# Nanobody variants against a putative pre-16S rRNA nuclease

Target, a putative pre-16S rRNA nuclease from Mycoplasmatota: MGKYNRILALDLGIKTCGFAISDQNWKISYPLEQFNFNRYDFASVISRIAFWMKEYPISILVLGYPLTLAGKISPRTKMVEYFADLVKKNYEIKVVFQDERLTTKQAQTFLLDLGISFKKRQKVIDKLAAQIILERFLNTKKG

Starting nanobody, numbered sequentially along the chain: DVQLQASGGGSVQAGGSLRLSCVASQNDVFRFFAGWYRQVPGSQRERVALIGNDFTEYAGSVEGRFTISRDNAKNSIYLQMNNLKPEDSAVYYCRAIFLGSYWGQGTQVTVSS

The predicted pose of the binder on its target:
Amino acid sequence: MGKYNRILALDLGIKTCGFAISDQNWKISYPLEQFNFNRYDFASVISRIAFWMKEYPISILVLGYPLTLAGKISPRTKMVEYFADLVKKNYEIKVVFQDERLTTKQAQTFLLDLGISFKKRQKVIDKLAAQIILERFLNTKKG
Amino acid sequence: DVQLQASGGGSVQAGGSLRLSCVASQNDVFRFFAGWYRQVPGSQRERVALIGNDFTEYAGSVEGRFTISRDNAKNSIYLQMNNLKPEDSAVYYCRAIFLGSYWGQGTQVTVSS
């Protein structure tokens, strides 16, 4: 049962959200979507989660947890905590936070090494960052 | 496990055409970026074509002659190679491009004068 349910990971910003998804065996992560929405319109992100839950059987939602580099709570951290509460009010799904420090930098470096232009990188960077968040989570869930 | 199976190579005279195919064993592996690379013995692999979400890019040496395409329903990417030259002779590899990228085993293309 759990091996056939996928994990959905989010890199939530104020006007963009990166989505990534695992395979059925929790071994591989894929970047899925970079979703644009009106600034702070988290209701539309909630609706987008429903879309992906219809496309895939999803049992866990992993949210990137945007601590400062010093490991402290910030306004962005509180935003993600608020969003997690929103998800829990709308869906019966397990919500887990995953440390996301330096994930956007890692995604940017990967795209730079591929020779992808700045303009093209901006369209995909958040979904690749979401993939990195999911990779980190999967590495903690061996077996 | 993700496996990529490349095919469609062969021998052709200069000026001829070939169409390479690459099929993936799992859905979604070509969903992000995908590409075709080639390698001559003793050299590093070079990227000849890249397909992203809404763009394609080509090496200058093949631009105008090669076309990459993707068919998500068939879990496949393709490389149409027209007006082939002897310097296009190489082993061609397909790649699913994201963190944890996957490569096909390659298919030989030989272009004779």
């Amino acid at each position: 049962m759990g091996k056939y349910n996928r994990i959905l990971a989010l890199d939530l910003g104020i006007k963009t959200c990166g989505f990534a998804i695992s395979d059925q065996n929790w071994k591989i992560s894929y970047p899925l979507e970079q979703f644009n929405f009106n600034r702070y319109d988290f209701a539309s992100v909630i609706s987008r989660i429903a879309f992906w839950m219809k496309e895939y059987p999803i049992s866990i939602l992993v949210l990137g947890y945007p601590l400062t580099l010093a490991g402290k709570i910030s306004p962005r951290t509180k935003m993600v905590e608020y969003f997690a509460d929103l998800v829990k009010k709308n869906y019966e799904i397990k919500v887990v936070f995953q440390d996301e420090r330096l994930t956007t930098k890692q995604a940017q470096t990967f795209l730079l090494d591929l020779g992808i232009s700045f303009k093209k990188r901006q369209k995909v960077i958040d979904k690749l960052a979401a993939q990195i968040i999911l990779e980190r989570f999967l590495n903690t869930k061996k077996g | 496990d993700v496996q990529l199976q490349a095919s469609g190579g062969g021998s052709v005279q200069a000026g001829g055409s070939l169409r390479l195919s690459c099929v993936a064993s799992q859905n979604d592996v070509f969903r992000f970026f995908a590409g075709w690379y080639r390698q001559v013995p003793g050299s590093q692999r070079e990227r000849v074509a890249l397909i992203g979400n809404d763009f394609t890019e080509y090496a200058g040496s093949v631009e105008g002659r090669f076309t990459i395409s993707r068919d998500n329903a068939k879990n496949s990417i393709y490389l149409q190679m027209n007006n082939l030259k002897p310097e296009d002779s190489a082993v061609y590899y397909c790649r699913a491009i994201f963190l944890g990228s996957y490569w096909g085993q390659g298919t030989q293309v030989t272009v004779s004068s």

All structures and binding outcomes here were predicted computationally, and none was measured in an experiment.

## CDR1 and the CDR3 flank

The first swap was F33S, in CDR1, where the binder's Phe33 lay against target Leu111, Ile116 and Val124. The variant looked like a far worse binder than the starting baseline in the prediction. It could not be placed reliably on the target, so no new contacts could be read. Serine was probably too small and polar to cover this hydrophobic patch.

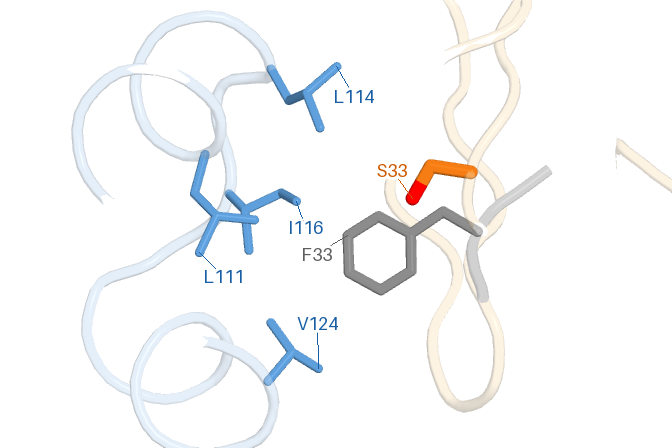
F33S beside target Leu111, Ile116 and Val124, with the old side chain in gray, the new one in orange and target residues in blue. Throughout, dashed lines are the polar contacts of just the one model drawn; the text follows the consensus of the predictions, so the two can differ.

N27W replaced a CDR1 asparagine that only grazed target Tyr30. Predicted binding held steady, and the baseline stayed. The tryptophan reached target Arg6, Ile21 and Tyr56, while binder Arg31 lost contact with target Leu32. The gain and loss may have offset each other.

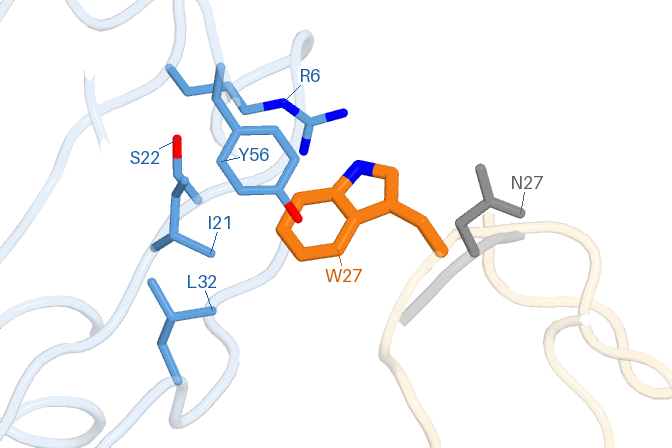
N27W with target Arg6, Ile21, Leu32 and Tyr56.

Y102G removed a CDR3 tyrosine that brushed target Ile28. The swap left computed binding about as it was and was not kept. Glycine made no lasting contact. Binder Tyr37 and Trp103 picked up target Leu114, with Tyr37 replacing binder Arg47 as the hydrogen-bond partner of its backbone. Binder Arg31 left target Leu32, and binder Asp54 lost its salt bridge to target Lys123. The tyrosine ring seemed dispensable.

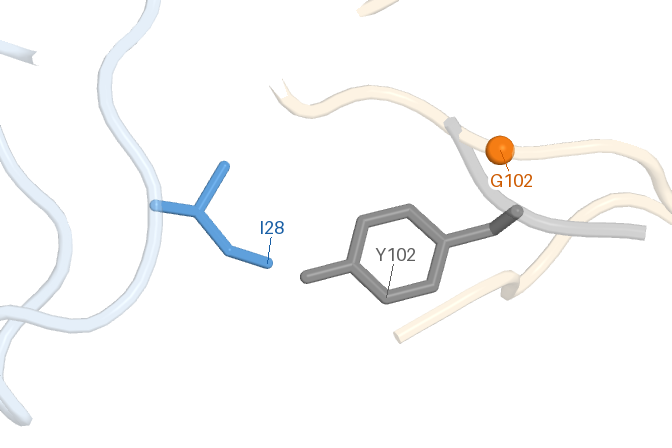
Y102G with target Ile28.

V29F changed a CDR1 valine that rested on target Tyr30. This variant was predicted to bind more tightly and became the baseline. Phenylalanine kept the Tyr30 contact and also reached target Ile28. The larger ring probably buried nonpolar surface that valine was too short to cover.

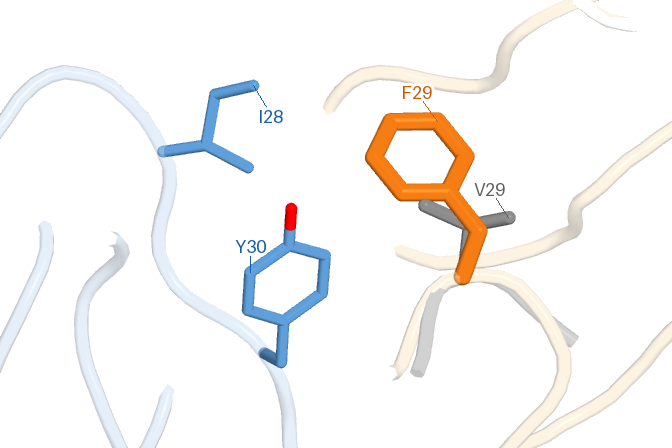
V29F with target Ile28 and Tyr30.

D28E was made next door, where binder Asp28 formed a salt bridge with target Arg6, touched target Tyr30 and hydrogen-bonded to target Tyr56. The prediction was a probable improvement, and the baseline became D28E/V29F. Glutamate retained all those interactions and added packing against Tyr56. Contact with target Ile28 passed from binder Phe29 to binder Tyr102. The extra methylene likely supplied nonpolar contact while keeping the charge within reach of Arg6.

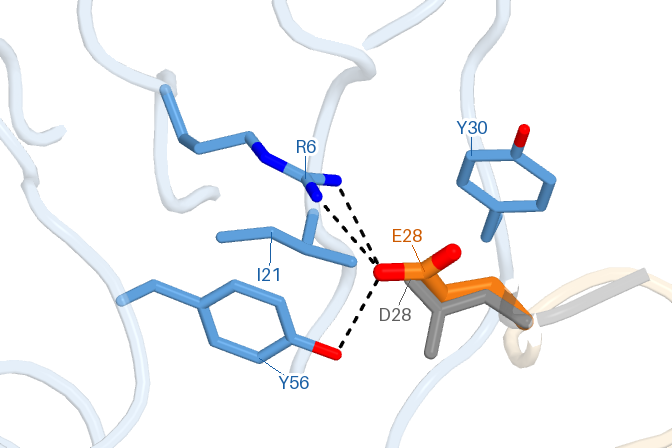
D28E with target Arg6, Tyr30 and Tyr56.

F33E returned to the binder phenylalanine lying on target Leu111, Ile116 and Val124. In the model it looked like a much worse binder than the baseline and was dropped. As with serine, no dependable pose emerged. Burying a carboxylate among aliphatic side chains is costly, and both results suggested that this site needed hydrophobic bulk.

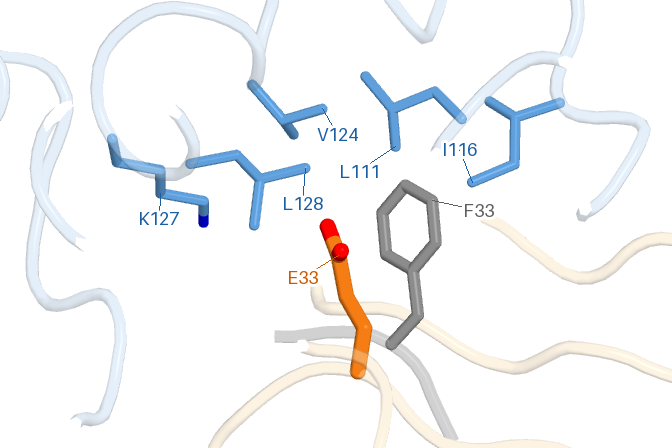
F33E with target Leu111, Ile116, Val124 and Lys127.

## CDR3 and CDR1 around target Tyr30

F98L altered the CDR3 ring that sat against target Tyr30, Pro31 and Gln131. Predicted binding worsened, so Phe98 stayed. Leucine held on to Tyr30 and Pro31 but no longer touched Gln131, and the backbone hydrogen bond from binder Leu99 to that glutamine disappeared. Hydrophobicity alone was apparently insufficient without the reach and flat shape of the phenyl ring.

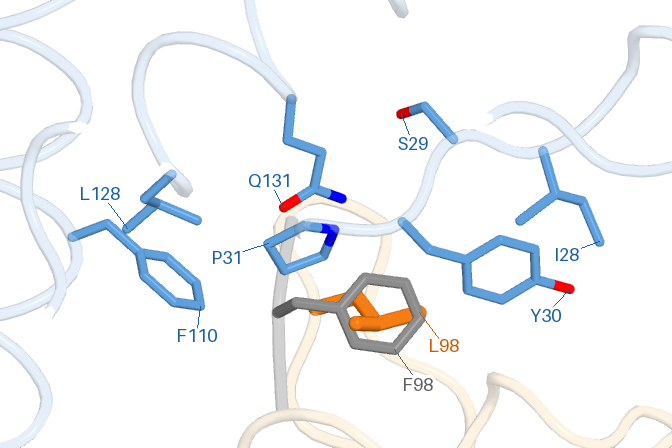
F98L with target Tyr30, Pro31 and Gln131.

L99I changed the adjacent CDR3 leucine, which in this baseline touched target Ile132 and made the backbone hydrogen bond to target Gln131. The swap strengthened computed binding and was carried forward with D28E/V29F. Isoleucine preserved both interactions and also packed against target Phe110 and Gln131, while binder Phe29 regained target Ile28. Since the two side chains are isomers, branching closer to the backbone probably fitted these helical residues better.

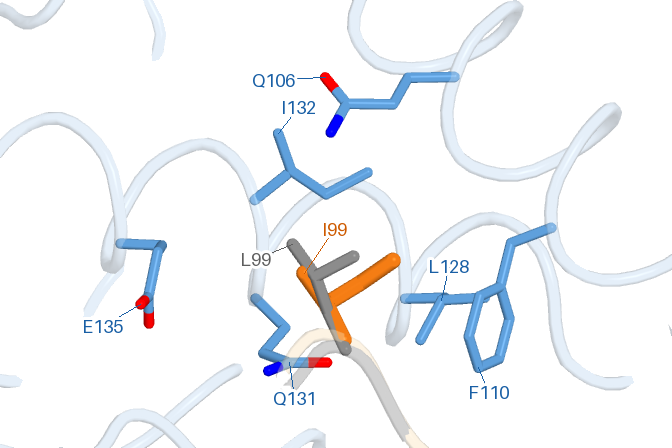
L99I with target Phe110, Gln131 and Ile132.

N27L revisited the CDR1 asparagine, now in slight contact with target Tyr56. The variant was predicted to bind more loosely and was set aside. Leucine settled on target Ile28 and Tyr30, and binder Phe29 lost both. Binder Glu28 exchanged its hydrogen bond to Tyr56 for a backbone one to Tyr30. Binder Arg31 met Tyr30 too, but came near the like charge of target Arg6. As tryptophan had been tolerated earlier, the likely problem was this particular rearrangement rather than size.

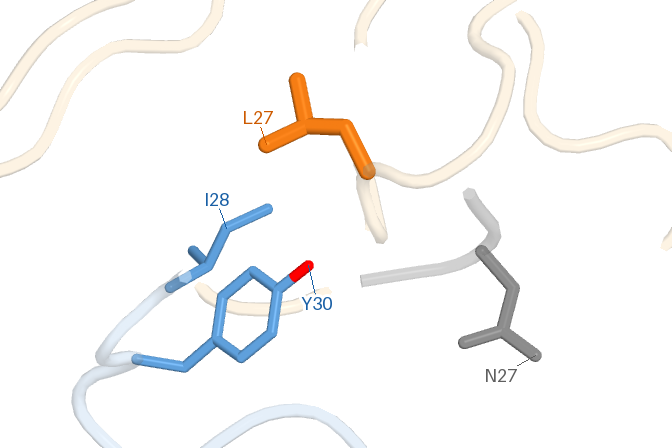
N27L with target Ile28 and Tyr30, the old binder superimposed on the new pose.

Y102W enlarged the CDR3 tyrosine, which by now rested on target Ile28. The model indicated a probable wash, and the baseline was unchanged. Tryptophan kept that contact, while binder Phe29 lost its own with Ile28. With glycine also neutral, position 102 appeared to contribute little.

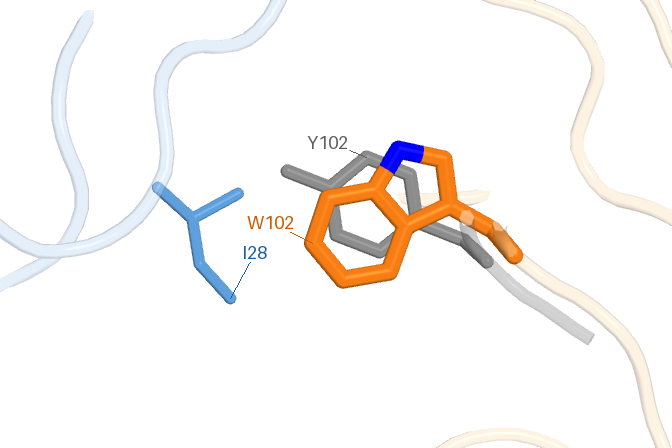
Y102W with target Ile28.

F98W put a larger ring in place of the binder phenylalanine on target Tyr30, Pro31 and Gln131. It looked like a far worse binder in the prediction and was discarded. Tryptophan touched target Ile28, Tyr30 and Pro31 but missed Gln131. Binder Gln26 gained a hydrogen bond to Tyr30, yet binder Ile99 lost its packing on Gln131 and binder Phe29 left Ile28. Both smaller and larger replacements had weakened the link to Gln131, suggesting a site closely matched to phenylalanine.

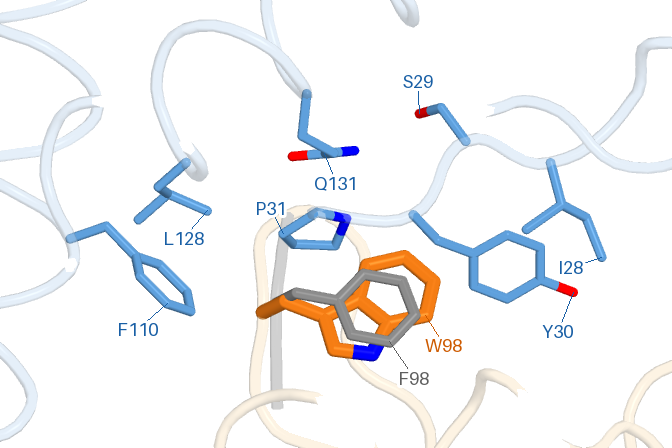
F98W with target Ile28, Tyr30, Pro31 and Gln131.

F29H replaced the CDR1 phenylalanine spanning target Ile28 and Tyr30. The computed verdict was worse binding, and Phe29 was retained. Histidine touched Tyr30 and hydrogen-bonded to it, but neither it nor binder Tyr102 contacted Ile28. Binder Phe33 picked up target Leu111. Taken with the valine result, this suggested that a large nonpolar ring was worth more here than a hydrogen bond.

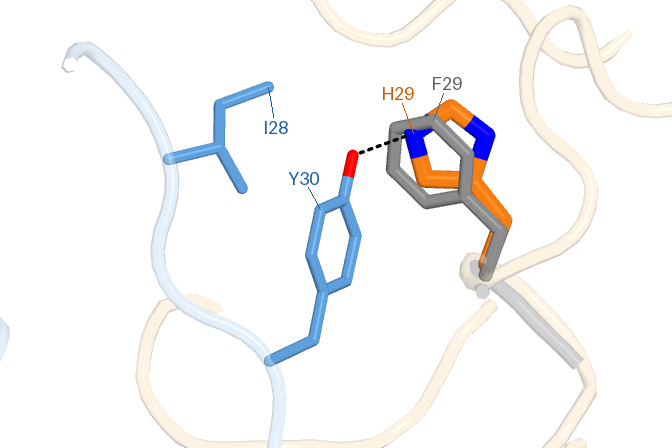
F29H with target Ile28 and Tyr30.

## The face from target Phe110 to Leu128

I97Y changed a CDR3 isoleucine lying against target Phe110 and Leu114. The swap sharply weakened predicted binding and was not adopted. Tyrosine touched the same residues and binder Phe33 gained Leu114, but binder Phe29 and Tyr102 both came off target Ile28. The longer side chain may have shifted the binder, though the contacts did not account for so large a drop.

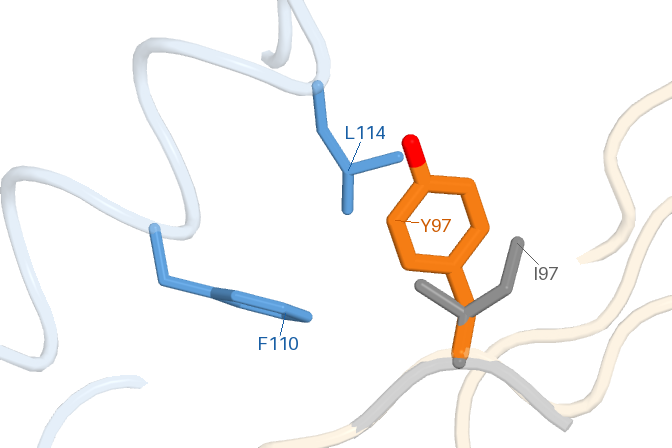
I97Y with target Phe110 and Leu114.

N53F replaced a CDR2 asparagine that only skimmed target Val124. The variant was expected to bind more loosely, and the baseline stood. Phenylalanine packed against Val124 and target Lys127, with no losses seen elsewhere. The contacts left this result unexplained.

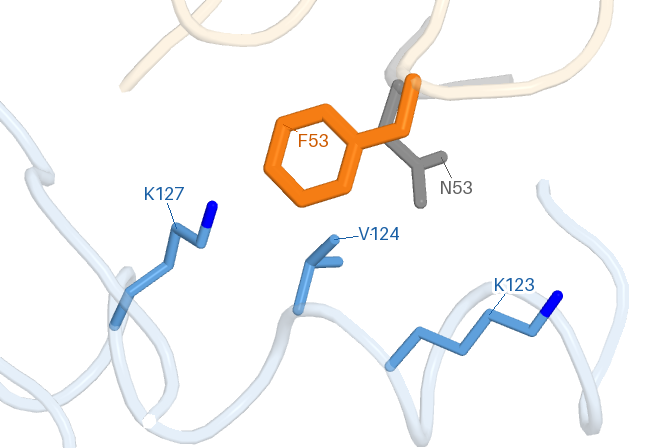
N53F with target Val124 and Lys127.

F32W enlarged the CDR1 phenylalanine nestled among target Pro31, Val124, Lys127 and Leu128. The prediction pointed to a large impairment, so Phe32 stayed. Tryptophan kept all those partners and added target Leu111, while binder Phe29 lost target Ile28. The contacts gave no clear cause, but the indole may have crowded a space that phenylalanine already filled.

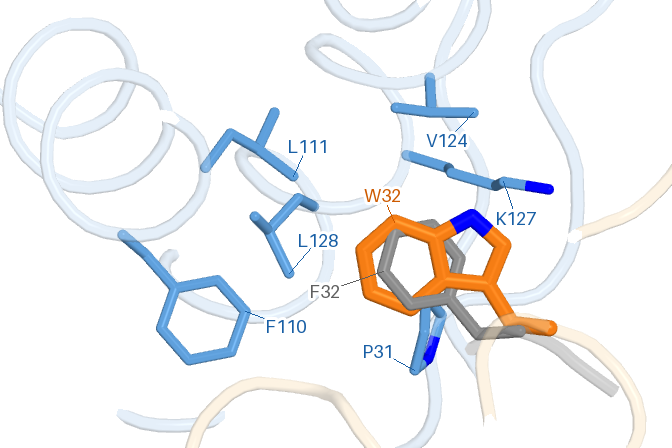
F32W with target Pro31, Leu111, Val124, Lys127 and Leu128.

F55G removed the CDR2 ring that lay on target Ile116 and Lys120. The modelled variant looked like a much worse binder and was dropped. Glycine made no stable contact, and the pose shifted. Binder Phe32 left target Val124 and met target Tyr30 and Leu32, binder Phe33 reached Lys120, and binder Phe29 lost target Ile28 and Tyr30. The ring had probably anchored this edge by covering the isoleucine and the aliphatic stem of the lysine.

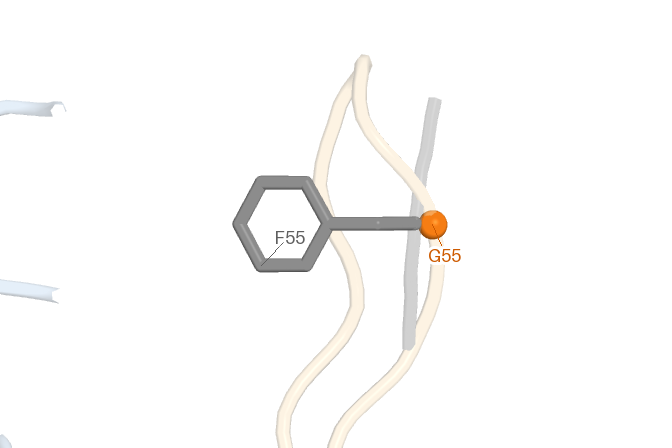
F55G, with the old binder superimposed on the new pose and no target residue near enough to draw.

L50W changed a CDR2 leucine that made only glancing contact with target Ile116. Predicted binding worsened greatly, and the baseline was kept. Tryptophan packed against target Leu114 and Ile116 without any visible loss elsewhere. The contacts did not explain the drop, although the bulky ring may have strained the fit.

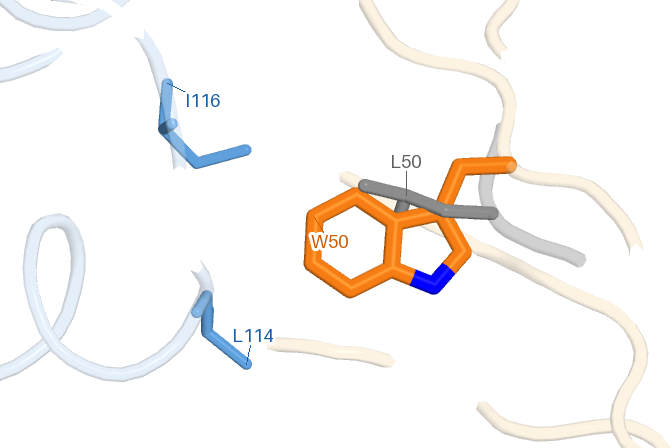
L50W with target Leu114 and Ile116.

## The interface as a whole

The best design was D28E/V29F/L99I, which had a confidently modelled interface and was predicted to bind far better than the starting nanobody.

Its sequence: DVQLQASGGGSVQAGGSLRLSCVASQNEFFRFFAGWYRQVPGSQRERVALIGNDFTEYAGSVEGRFTISRDNAKNSIYLQMNNLKPEDSAVYYCRAIFIGSYWGQGTQVTVSS

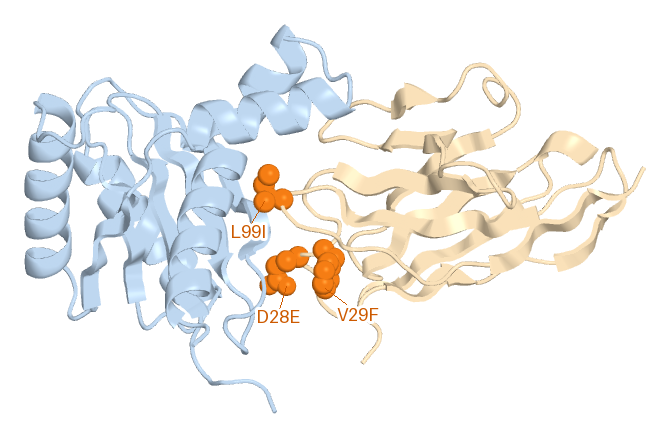
The final complex, with the target in pale blue, the binder in pale orange and the side chains that differ from the start as orange spheres.

The predictions favored a largely hydrophobic interface built on phenylalanines. Binder Phe32 sat among target Pro31, Val124, Lys127 and Leu128, Phe33 covered target Ile116 and Val124, Phe55 lay on target Ile116 and Lys120, and Phe98 spanned target Tyr30, Pro31 and Gln131. Every replacement tried at these positions lowered predicted binding. Branched aliphatic side chains suited the adjoining helices, with binder Ile97 on target Phe110 and Leu114, and binder Ile99 on target Phe110, Gln131 and Ile132, its backbone hydrogen-bonded to the glutamine.

In CDR1, the predictions also preferred a nonpolar ring at binder position 29, over target Ile28 and Tyr30, and the longer acid at binder position 28, reaching target Arg6 and Tyr56. Binder Asp54 and Glu57 paired with target Lys123 and Lys120, respectively, but were never varied. Binder position 102 tolerated both glycine and tryptophan, while position 27 accepted tryptophan but not leucine.

The predictions argued against small or charged residues at binder position 33, glycine at 55, leucine at 98, histidine at 29, and bulkier aromatics at 32, 50, 53, 97 and 98. Those aromatics often touched more of the target yet fared worse, so the predictions favored a close match in shape over added contact alone.